Client: The target is a response regulator receiver domain-containing protein from Pseudomonadota.

Target sequence: MPMDASPNHVARLTGKRVLVVEDEALVSMLIEDELRDAGAEVVGPAISVDDALRLVETAATAGGISAAVLDINLDGQHVAPVADQLAALNVPFLFATGYGANYDVGGHGAVPVVQKPFDLEQLVATVEALACASTRR

Starting nanobody, numbered sequentially along the chain: QVQLQESGGGLVQAGGSLRLSCAASGNASSIRAMGWYRQAPGKEREFVAGISNTGSLIADSVKGRFTISRDNAKNTVYLQMNSLKPEDTAVYYCAARIPGVPTLYWGQGTQVTVSS

Predicted complex (target, then binder):
Amino acid sequence: MPMDASPNHVARLTGKRVLVVEDEALVSMLIEDELRDAGAEVVGPAISVDDALRLVETAATAGGISAAVLDINLDGQHVAPVADQLAALNVPFLFATGYGANYDVGGHGAVPVVQKPFDLEQLVATVEALACASTRR
Amino acid sequence: QVQLQESGGGLVQAGGSLRLSCAASGNASSIRAMGWYRQAPGKEREFVAGISNTGSLIADSVKGRFTISRDNAKNTVYLQMNSLKPEDTAVYYCAARIPGVPTLYWGQGTQVTVSS
């Protein structure tokens, strides 16, 4: 096999801008590390619904968002408004949820769900599938 | 198993500085992110600063005054606190995140008291 010295995830998300909405900072930093390691630019992270909504609006004029990672469990906040806005902008996203948690996805039942604690390769693969599918349009 | 030991807390006058240290031992090589949280009397524990392999994050409430750094050879993370205010008075906790573990590892905490 030809030896490619590049890490096997570097090209997967190159040129993609990924929004991260997560209120637990050290979880957010792990997600950001894996996305950046795969070549993505991280938008945020946003720790609240209001912060996320502002970032989505700002990013729409500054290069857009290729995909988003949304924590369903934003410490007493409904994540659905962020999902609604992303859907309206045709930005694909996934939900992250805690083990055994009940959740309300606000009419976004077909959206992929990744369970915490993350398999970080599964997370990156899911983001890649979302970001690359949308760019084929 | 990871153990975290904080040091460097104490009493300081407003406008002063302190440097907190958090040394990790045990299975410390599995830690991918470390950081600081604080809890003031009557309040919930809140994030202050974190550091990982690719970057750092500082809470907005302390941005410009606090910085975080680490010494990988010592498995130690530092919180440099400058321009301290009475509202920074809290117990400061070191925390560590290992991928695949659902909860944070916590230190015992170190008291920081900023007198006006």
């Amino acid at each position: 096999m030809p030896m490619d010295a590049s890490p096997n995830h570097v090209a997967r998300l190159t040129g993609k801008r990924v929004l991260v909405v997560e209120d637990e900072a050290l979880v957010s930093m792990l997600i950001e590390d894996e996305l950046r390691d795969a070549g993505a630019e991280v938008v945020g992270p946003a720790i609240s619904v209001d912060d996320a909504l502002r970032l989505v609006e700002t990013a729409a004029t500054a290069g857009g968002i290729s995909a988003a990672v949304l924590d369903i469990n934003l410490d007493g906040q409904h994540v659905a408004p962020v999902a609604d806005q992303l859907a309206a902008l045709n930005v694909p996203f996934l939900f992250a949820t805690g083990y055994g948690a009940n959740y309300d996805v606000g009419g976004h039942g077909a959206v992929p769900v990744v369970q915490k604690p993350f398999d970080l390769e599964q997370l990156v693969a899911t983001v890649e599938a979302l970001a690359c599918a949308s760019t084929r349009r | 198993q990871v153990q975290l030991q904080e040091s460097g807390g104490g009493l300081v006058q407003a406008g002063g500085s302190l440097r907190l240290s958090c040394a990790a031992s045990g299975n410390a090589s599995s830690i991918r992110a470390m950081g600081w949280y604080r809890q003031a009397p009557g309040k919930e524990r809140e994030f202050v600063a974190g550091i990982s392999n690719t970057g750092s994050l500082i809470a907005d409430s302390v941005k410009g005054r606090f910085t975080i750094s680490r010494d990988n050879a010592k498995n130690t993370v530092y919180l440099q606190m400058n321009s301290l205010k009475p509202e920074d008075t809290a117990v400061y906790y070191c925390a560590a995140r290992i991928p695949g573990v659902p909860t944070l590892y916590w230190g015992q905490g170190t008291q920081v008291t900023v007198s006006s």

Consultant: All structures and effects on binding described here come from a prediction model, not from laboratory measurement.

Client: The first candidate combines G50D in CDR2 with P99L in CDR3. The binder's G50 grazes target L26 and M29, and its P99 rests on target L120. Does the pair reduce binding?

Consultant: Yes, predicted binding falls, so the starting design remains our template, the best design so far. The model finds no reliable pose. Aspartate may be unwelcome beside nonpolar residues, or the loop may need proline's rigidity, but the two effects cannot be separated.

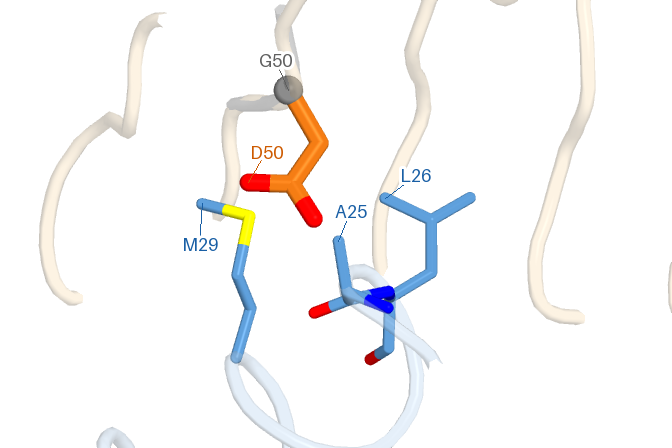
G50D near target A25, L26 and M29, with the variant laid onto the earlier design's pose, the old side chain gray, the new one orange and target residues blue. In every panel, a dashed line is a polar contact in that particular model; the text counts only contacts that most of the models share.

Client: How would you characterise the impact of G50V alone, at that same light contact with target L26 and M29?

Consultant: The modelled bound state is strongly destabilised, and the template keeps glycine. Again no trustworthy pose emerges. Valine branches right beside the backbone, and I suspect this position has too little room for that shape.

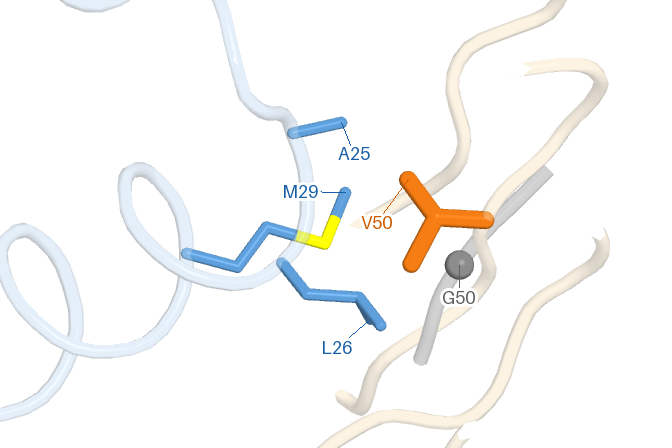
G50V with target A25, L26 and M29.

Client: G55 in the binder's CDR2 only brushes target M29. How does G55P affect the thermodynamic favourability of binding?

Consultant: It is essentially unaffected in the prediction, so the template stands. Proline brushes M29 too, and the backbone of binder N53 gains a hydrogen bond to target D33. The loop seems to tolerate stiffening without profiting from it.

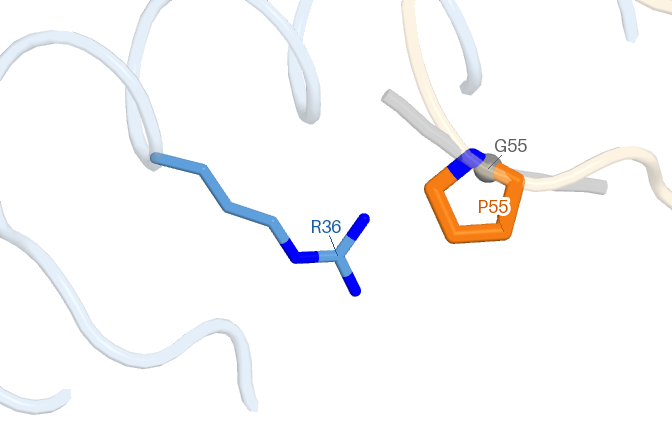
G55P with target R36.

Client: The binder's R97, in CDR3, forms a salt bridge with target E24 and lies against target L30. Would R97L bind better or worse than the template?

Consultant: Better, by prediction, and it becomes the template. Leucine packs against target L26 and V27, while the binder's framework Y37 now meets E24. Covering this nonpolar helix surface is probably worth more than the salt bridge, since charged groups pay a price for leaving water.

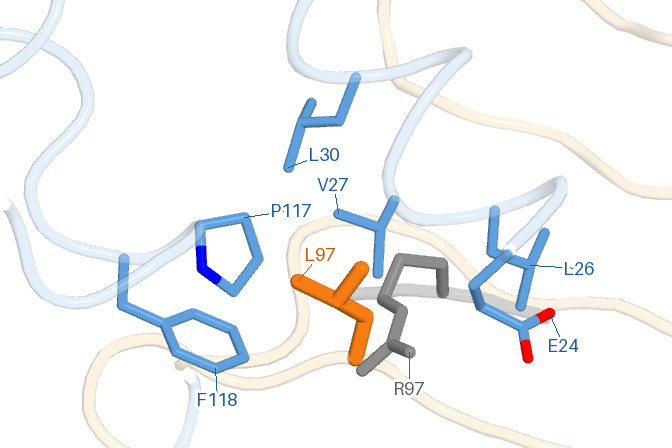
R97L with target E24, L26, V27, L30, P117 and F118.

Client: T54 in the binder's CDR2 touches target D33 and hydrogen-bonds to it. Where does T54R land relative to the template?

Consultant: Above it in predicted binding, so R54 is carried forward. The hydrogen bond goes, but arginine lies along target D33 and R36 and forms a salt bridge with target D37. Its length and positive charge appear to suit this acidic stretch of the helix.

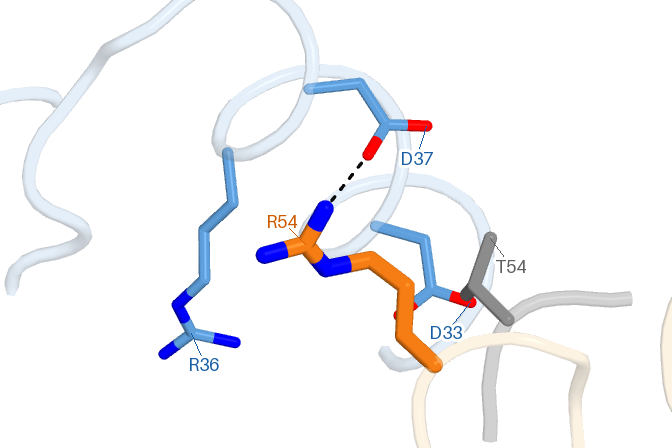
T54R with target D33, R36 and D37.

Client: This candidate pairs A33V in CDR1 with V101S in CDR3. In the template, A33 has only slight contact with target L26, and V101 with target P117. Do these substitutions reduce binding?

Consultant: No, they increase predicted binding, and both enter the template. V33 nestles against target L26, M29 and L30, while S101 still only skims P117. Fuller nonpolar packing is a plausible explanation, although neither substitution appears alone, so neither can take the credit.

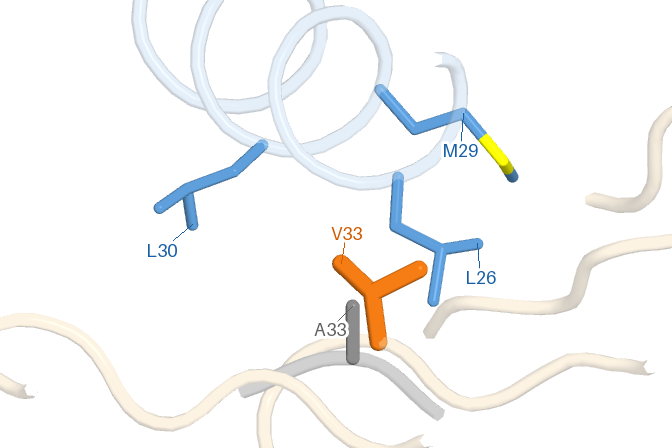
A33V with target L26, M29 and L30.

Client: The binder's L97 now contacts target L26, V27 and L30. What does L97F do to the bound state?

Consultant: The model destabilises it, so leucine stays. Phenylalanine keeps only the L30 contact, and the binder's framework E44 ends up near target D75, an acid facing an acid. A rigid, flat ring probably follows this surface less well than leucine does.

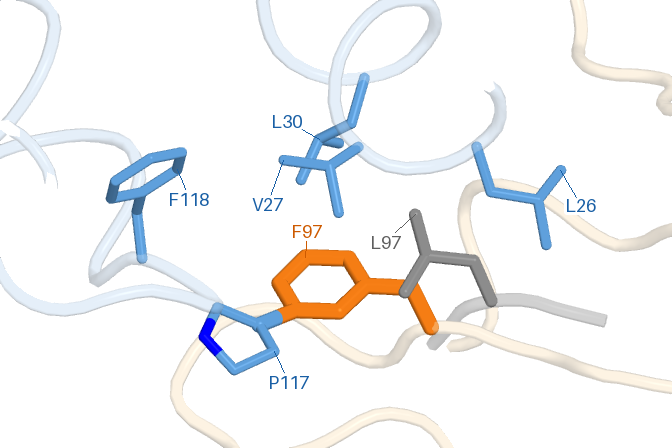
L97F with target L26, V27, L30, P117 and F118.

Client: Take V33Y with R54N. The binder's V33 sits on target L26, M29 and L30, and its R54 meets target D33 and R36 and pairs with D37. How is the favourability of binding affected?

Consultant: It goes down in the prediction, and neither is kept. Y33 retains the nonpolar contacts, and both new residues touch and hydrogen-bond to target D33. However, the D37 salt bridge disappears, binder R32 loses its packing on target L30 and its salt bridge with E34, and binder S52 loses its bond to D33. The new bonds apparently cannot repay those losses, whichever substitution is responsible.

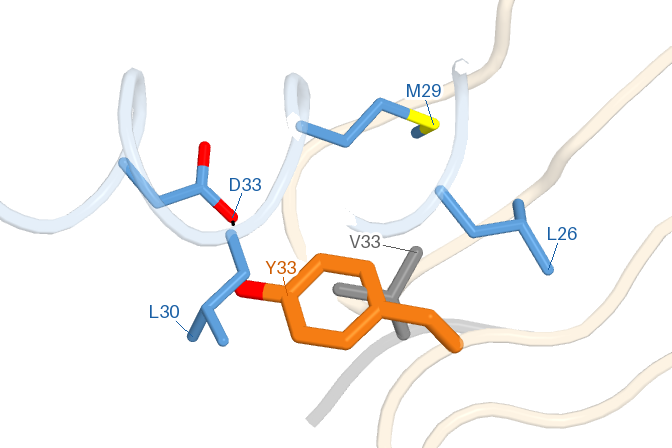
V33Y with target L26, M29, L30 and D33.

Client: T103 in the binder's CDR3 has no lasting contact with the target. Would T103N bind better or worse?

Consultant: Neither; predicted binding is about the same, and the template is unchanged. Asparagine makes no stable contact either, which probably explains the result. Binder P102 picks up a contact with target Y99, without evident benefit.

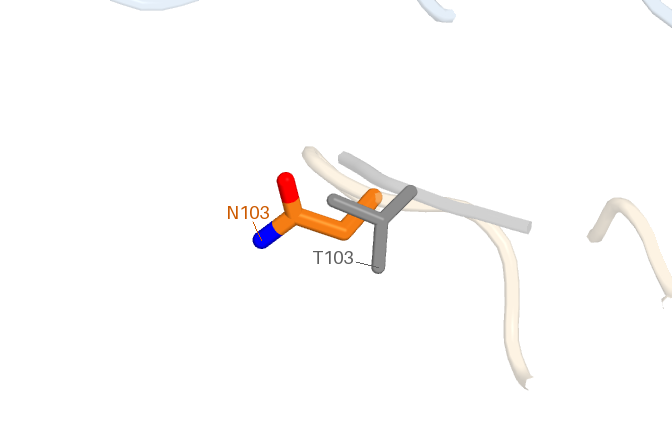
T103N, with no target residue close enough to be drawn.

Client: The binder's S52, in CDR2, hydrogen-bonds to target D33. Where does S52F land?

Consultant: Below the template in predicted binding, so serine stays. The ring lies against target M29 and D33, and binder R54 gains a salt bridge with D33, but serine's hydrogen bond is gone. A bulky nonpolar group is likely a poor replacement for a small hydroxyl beside a carboxylate.

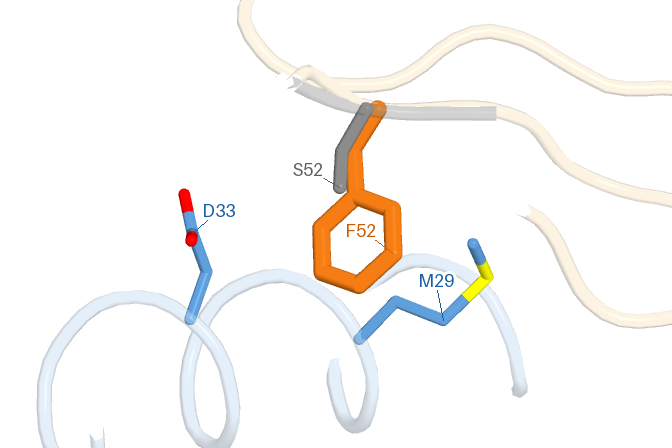
S52F with target M29 and D33.

Client: S30 in the binder's CDR1 makes no consistent target contact. Does S30L reduce binding?

Consultant: No, predicted binding holds, and the template stays as it is. The new leucine also fails to engage the target. Added hydrophobicity presumably helps only where there is a surface for it to cover.

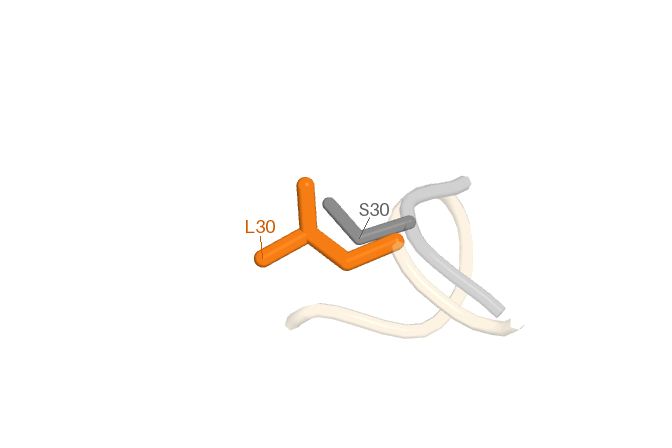
S30L, with no target residue near enough to be drawn.

Client: How would you characterise S52T together with P99R? The binder's S52 has that hydrogen bond to target D33, and its P99 now rests on target L30 and L120.

Consultant: The computed bound state is destabilised, and both are dropped. Threonine keeps the hydrogen bond and packs against target M29 and D33, whereas R99 has no persistent contact. Losing proline's fit against two leucines could explain the decline, but threonine's extra bulk may also contribute.

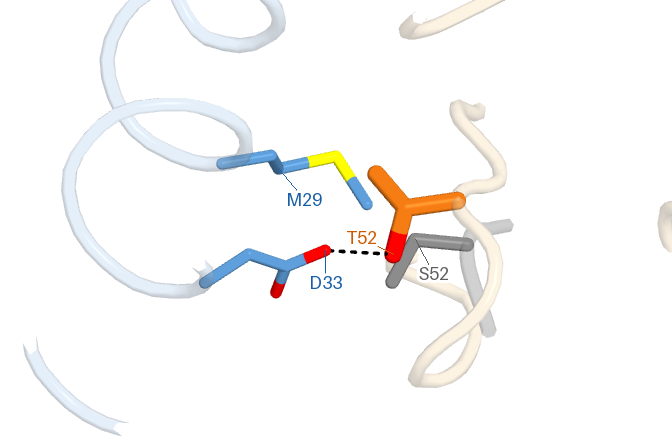
S52T with target M29 and D33.

Client: And S52N alone, again replacing the serine bonded to target D33? What happens to the favourability of binding?

Consultant: It is predicted to go down, so the template keeps S52. Asparagine touches target M29 and hydrogen-bonds to its backbone instead. Binder R32 and R54 both gain salt bridges with D33, while binder P102 leaves target P117. Every candidate that replaces this serine fares worse, suggesting that its small size and its bond to D33 suit the site.

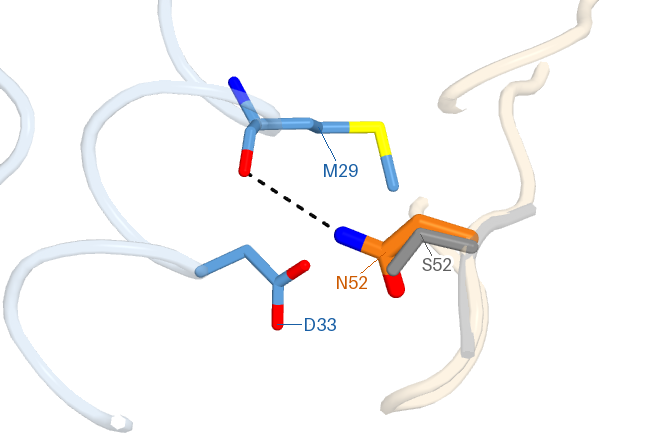
S52N with target M29 and D33.

Client: Would G50N bind better or worse than the template, whose glycine makes only glancing contact with target L26 and M29?

Consultant: About the same, according to the model, so glycine remains. Asparagine hydrogen-bonds to the backbone of target A25 and, along with binder S52, packs against target M29. In exchange, binder Y37, L57 and P102 lose their packing on target E24, M29 and P117, respectively. Gains and losses seem to cancel. Position 50 can therefore take a side chain, perhaps provided it is uncharged and, unlike valine, does not branch beside the backbone.

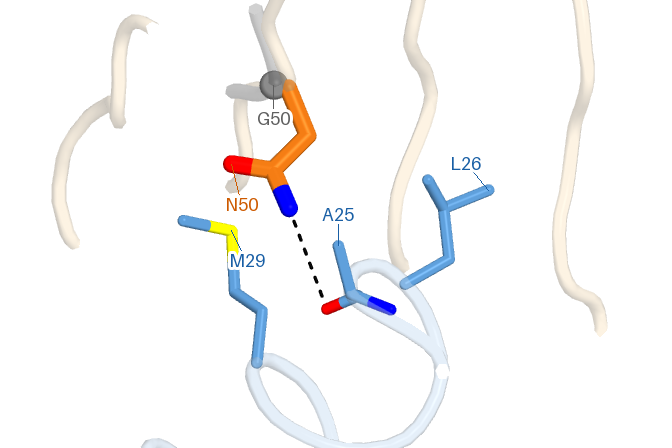
G50N with target A25, L26 and M29.

Client: G100 in the binder's CDR3 lightly touches target P117 and F118. Where does G100K land?

Consultant: On par in predicted binding, so it is not adopted. Lysine only grazes P117, and binder P102 gains a contact with target Y99. The new charge finds no partner and probably stays in water, where it changes little.

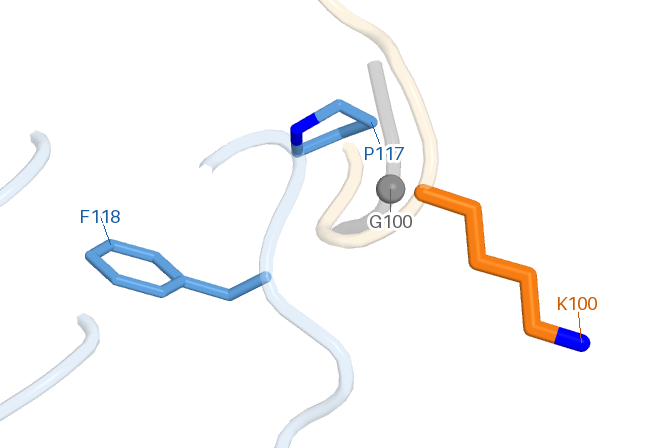
G100K with target P117 and F118.

Client: Consider V33I with L97Y. The binder's V33 covers target L26, M29 and L30, and its L97 covers target L26, V27 and L30. Does this combination reduce binding?

Consultant: Yes, it reduces predicted binding, and the template stands. Isoleucine keeps valine's partners, but tyrosine holds only L30, and binder P99 loses its own contact with that residue. The resemblance to L97F suggests that a ring fits poorly at 97, though a cost from isoleucine cannot be excluded.

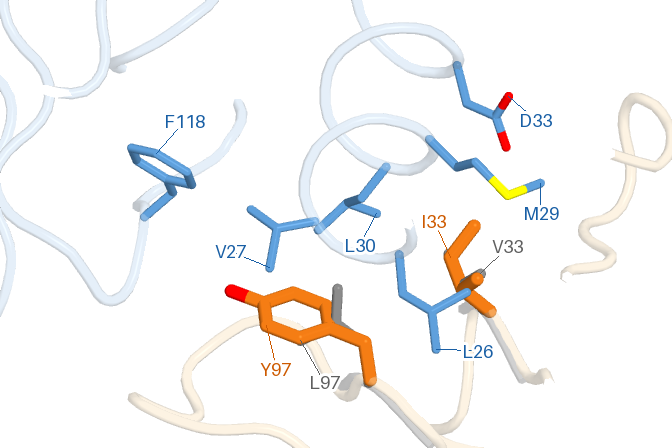
V33I and L97Y with target L26, V27, M29, L30, D33 and F118.

Client: Which design comes out best overall?

Consultant: The template carrying A33V, T54R, R97L and V101S. Its predicted binding is far better than the starting design's, and its interface is modelled with confidence.

Final sequence: QVQLQESGGGLVQAGGSLRLSCAASGNASSIRVMGWYRQAPGKEREFVAGISNRGSLIADSVKGRFTISRDNAKNTVYLQMNSLKPEDTAVYYCAALIPGSPTLYWGQGTQVTVSS

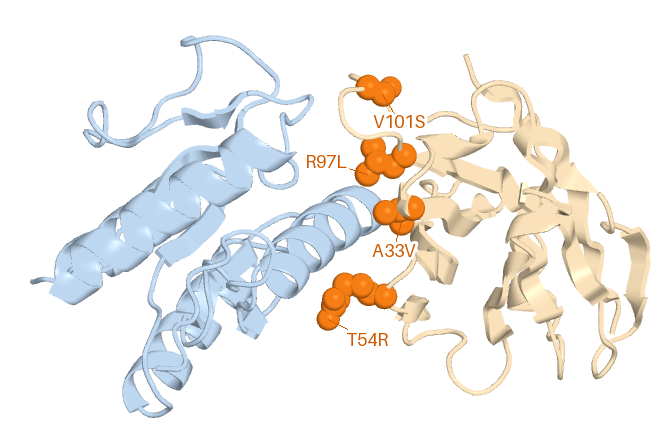
The whole final complex, with the target pale blue, the binder pale orange and the side chains that differ from the start as orange spheres.

Client: So what does this target want from a binder?

Consultant: The predictions favour close nonpolar packing on the target helix that presents A25, L26, V27, M29 and L30. The binder supplies leucine at 97 and valine at 33, the latter introduced together with S101. Binder F47, L57 and L104 extend that cover, Y37 packs on L26 and hydrogen-bonds to target E24, and prolines at 99 and 102 reach target L120 and P117.

Along the helix's acidic stretch, the predictions favour well-placed polar partners: binder R32 for target E34, a small serine at 52 for D33, and a long, positive arginine at 54 for D37.

They argue against arginine or an aromatic ring at 97, valine at 50 and larger residues at 52. Candidates with aspartate at 50, tyrosine at 33 or a replacement for P99 also fare worse, though always alongside another substitution. The changes at binder positions 30, 55, 100 and 103, which have little or no target contact, bring no predicted gain. A new hydrogen bond or salt bridge is not expected to help when it comes at the cost of contacts that already fit.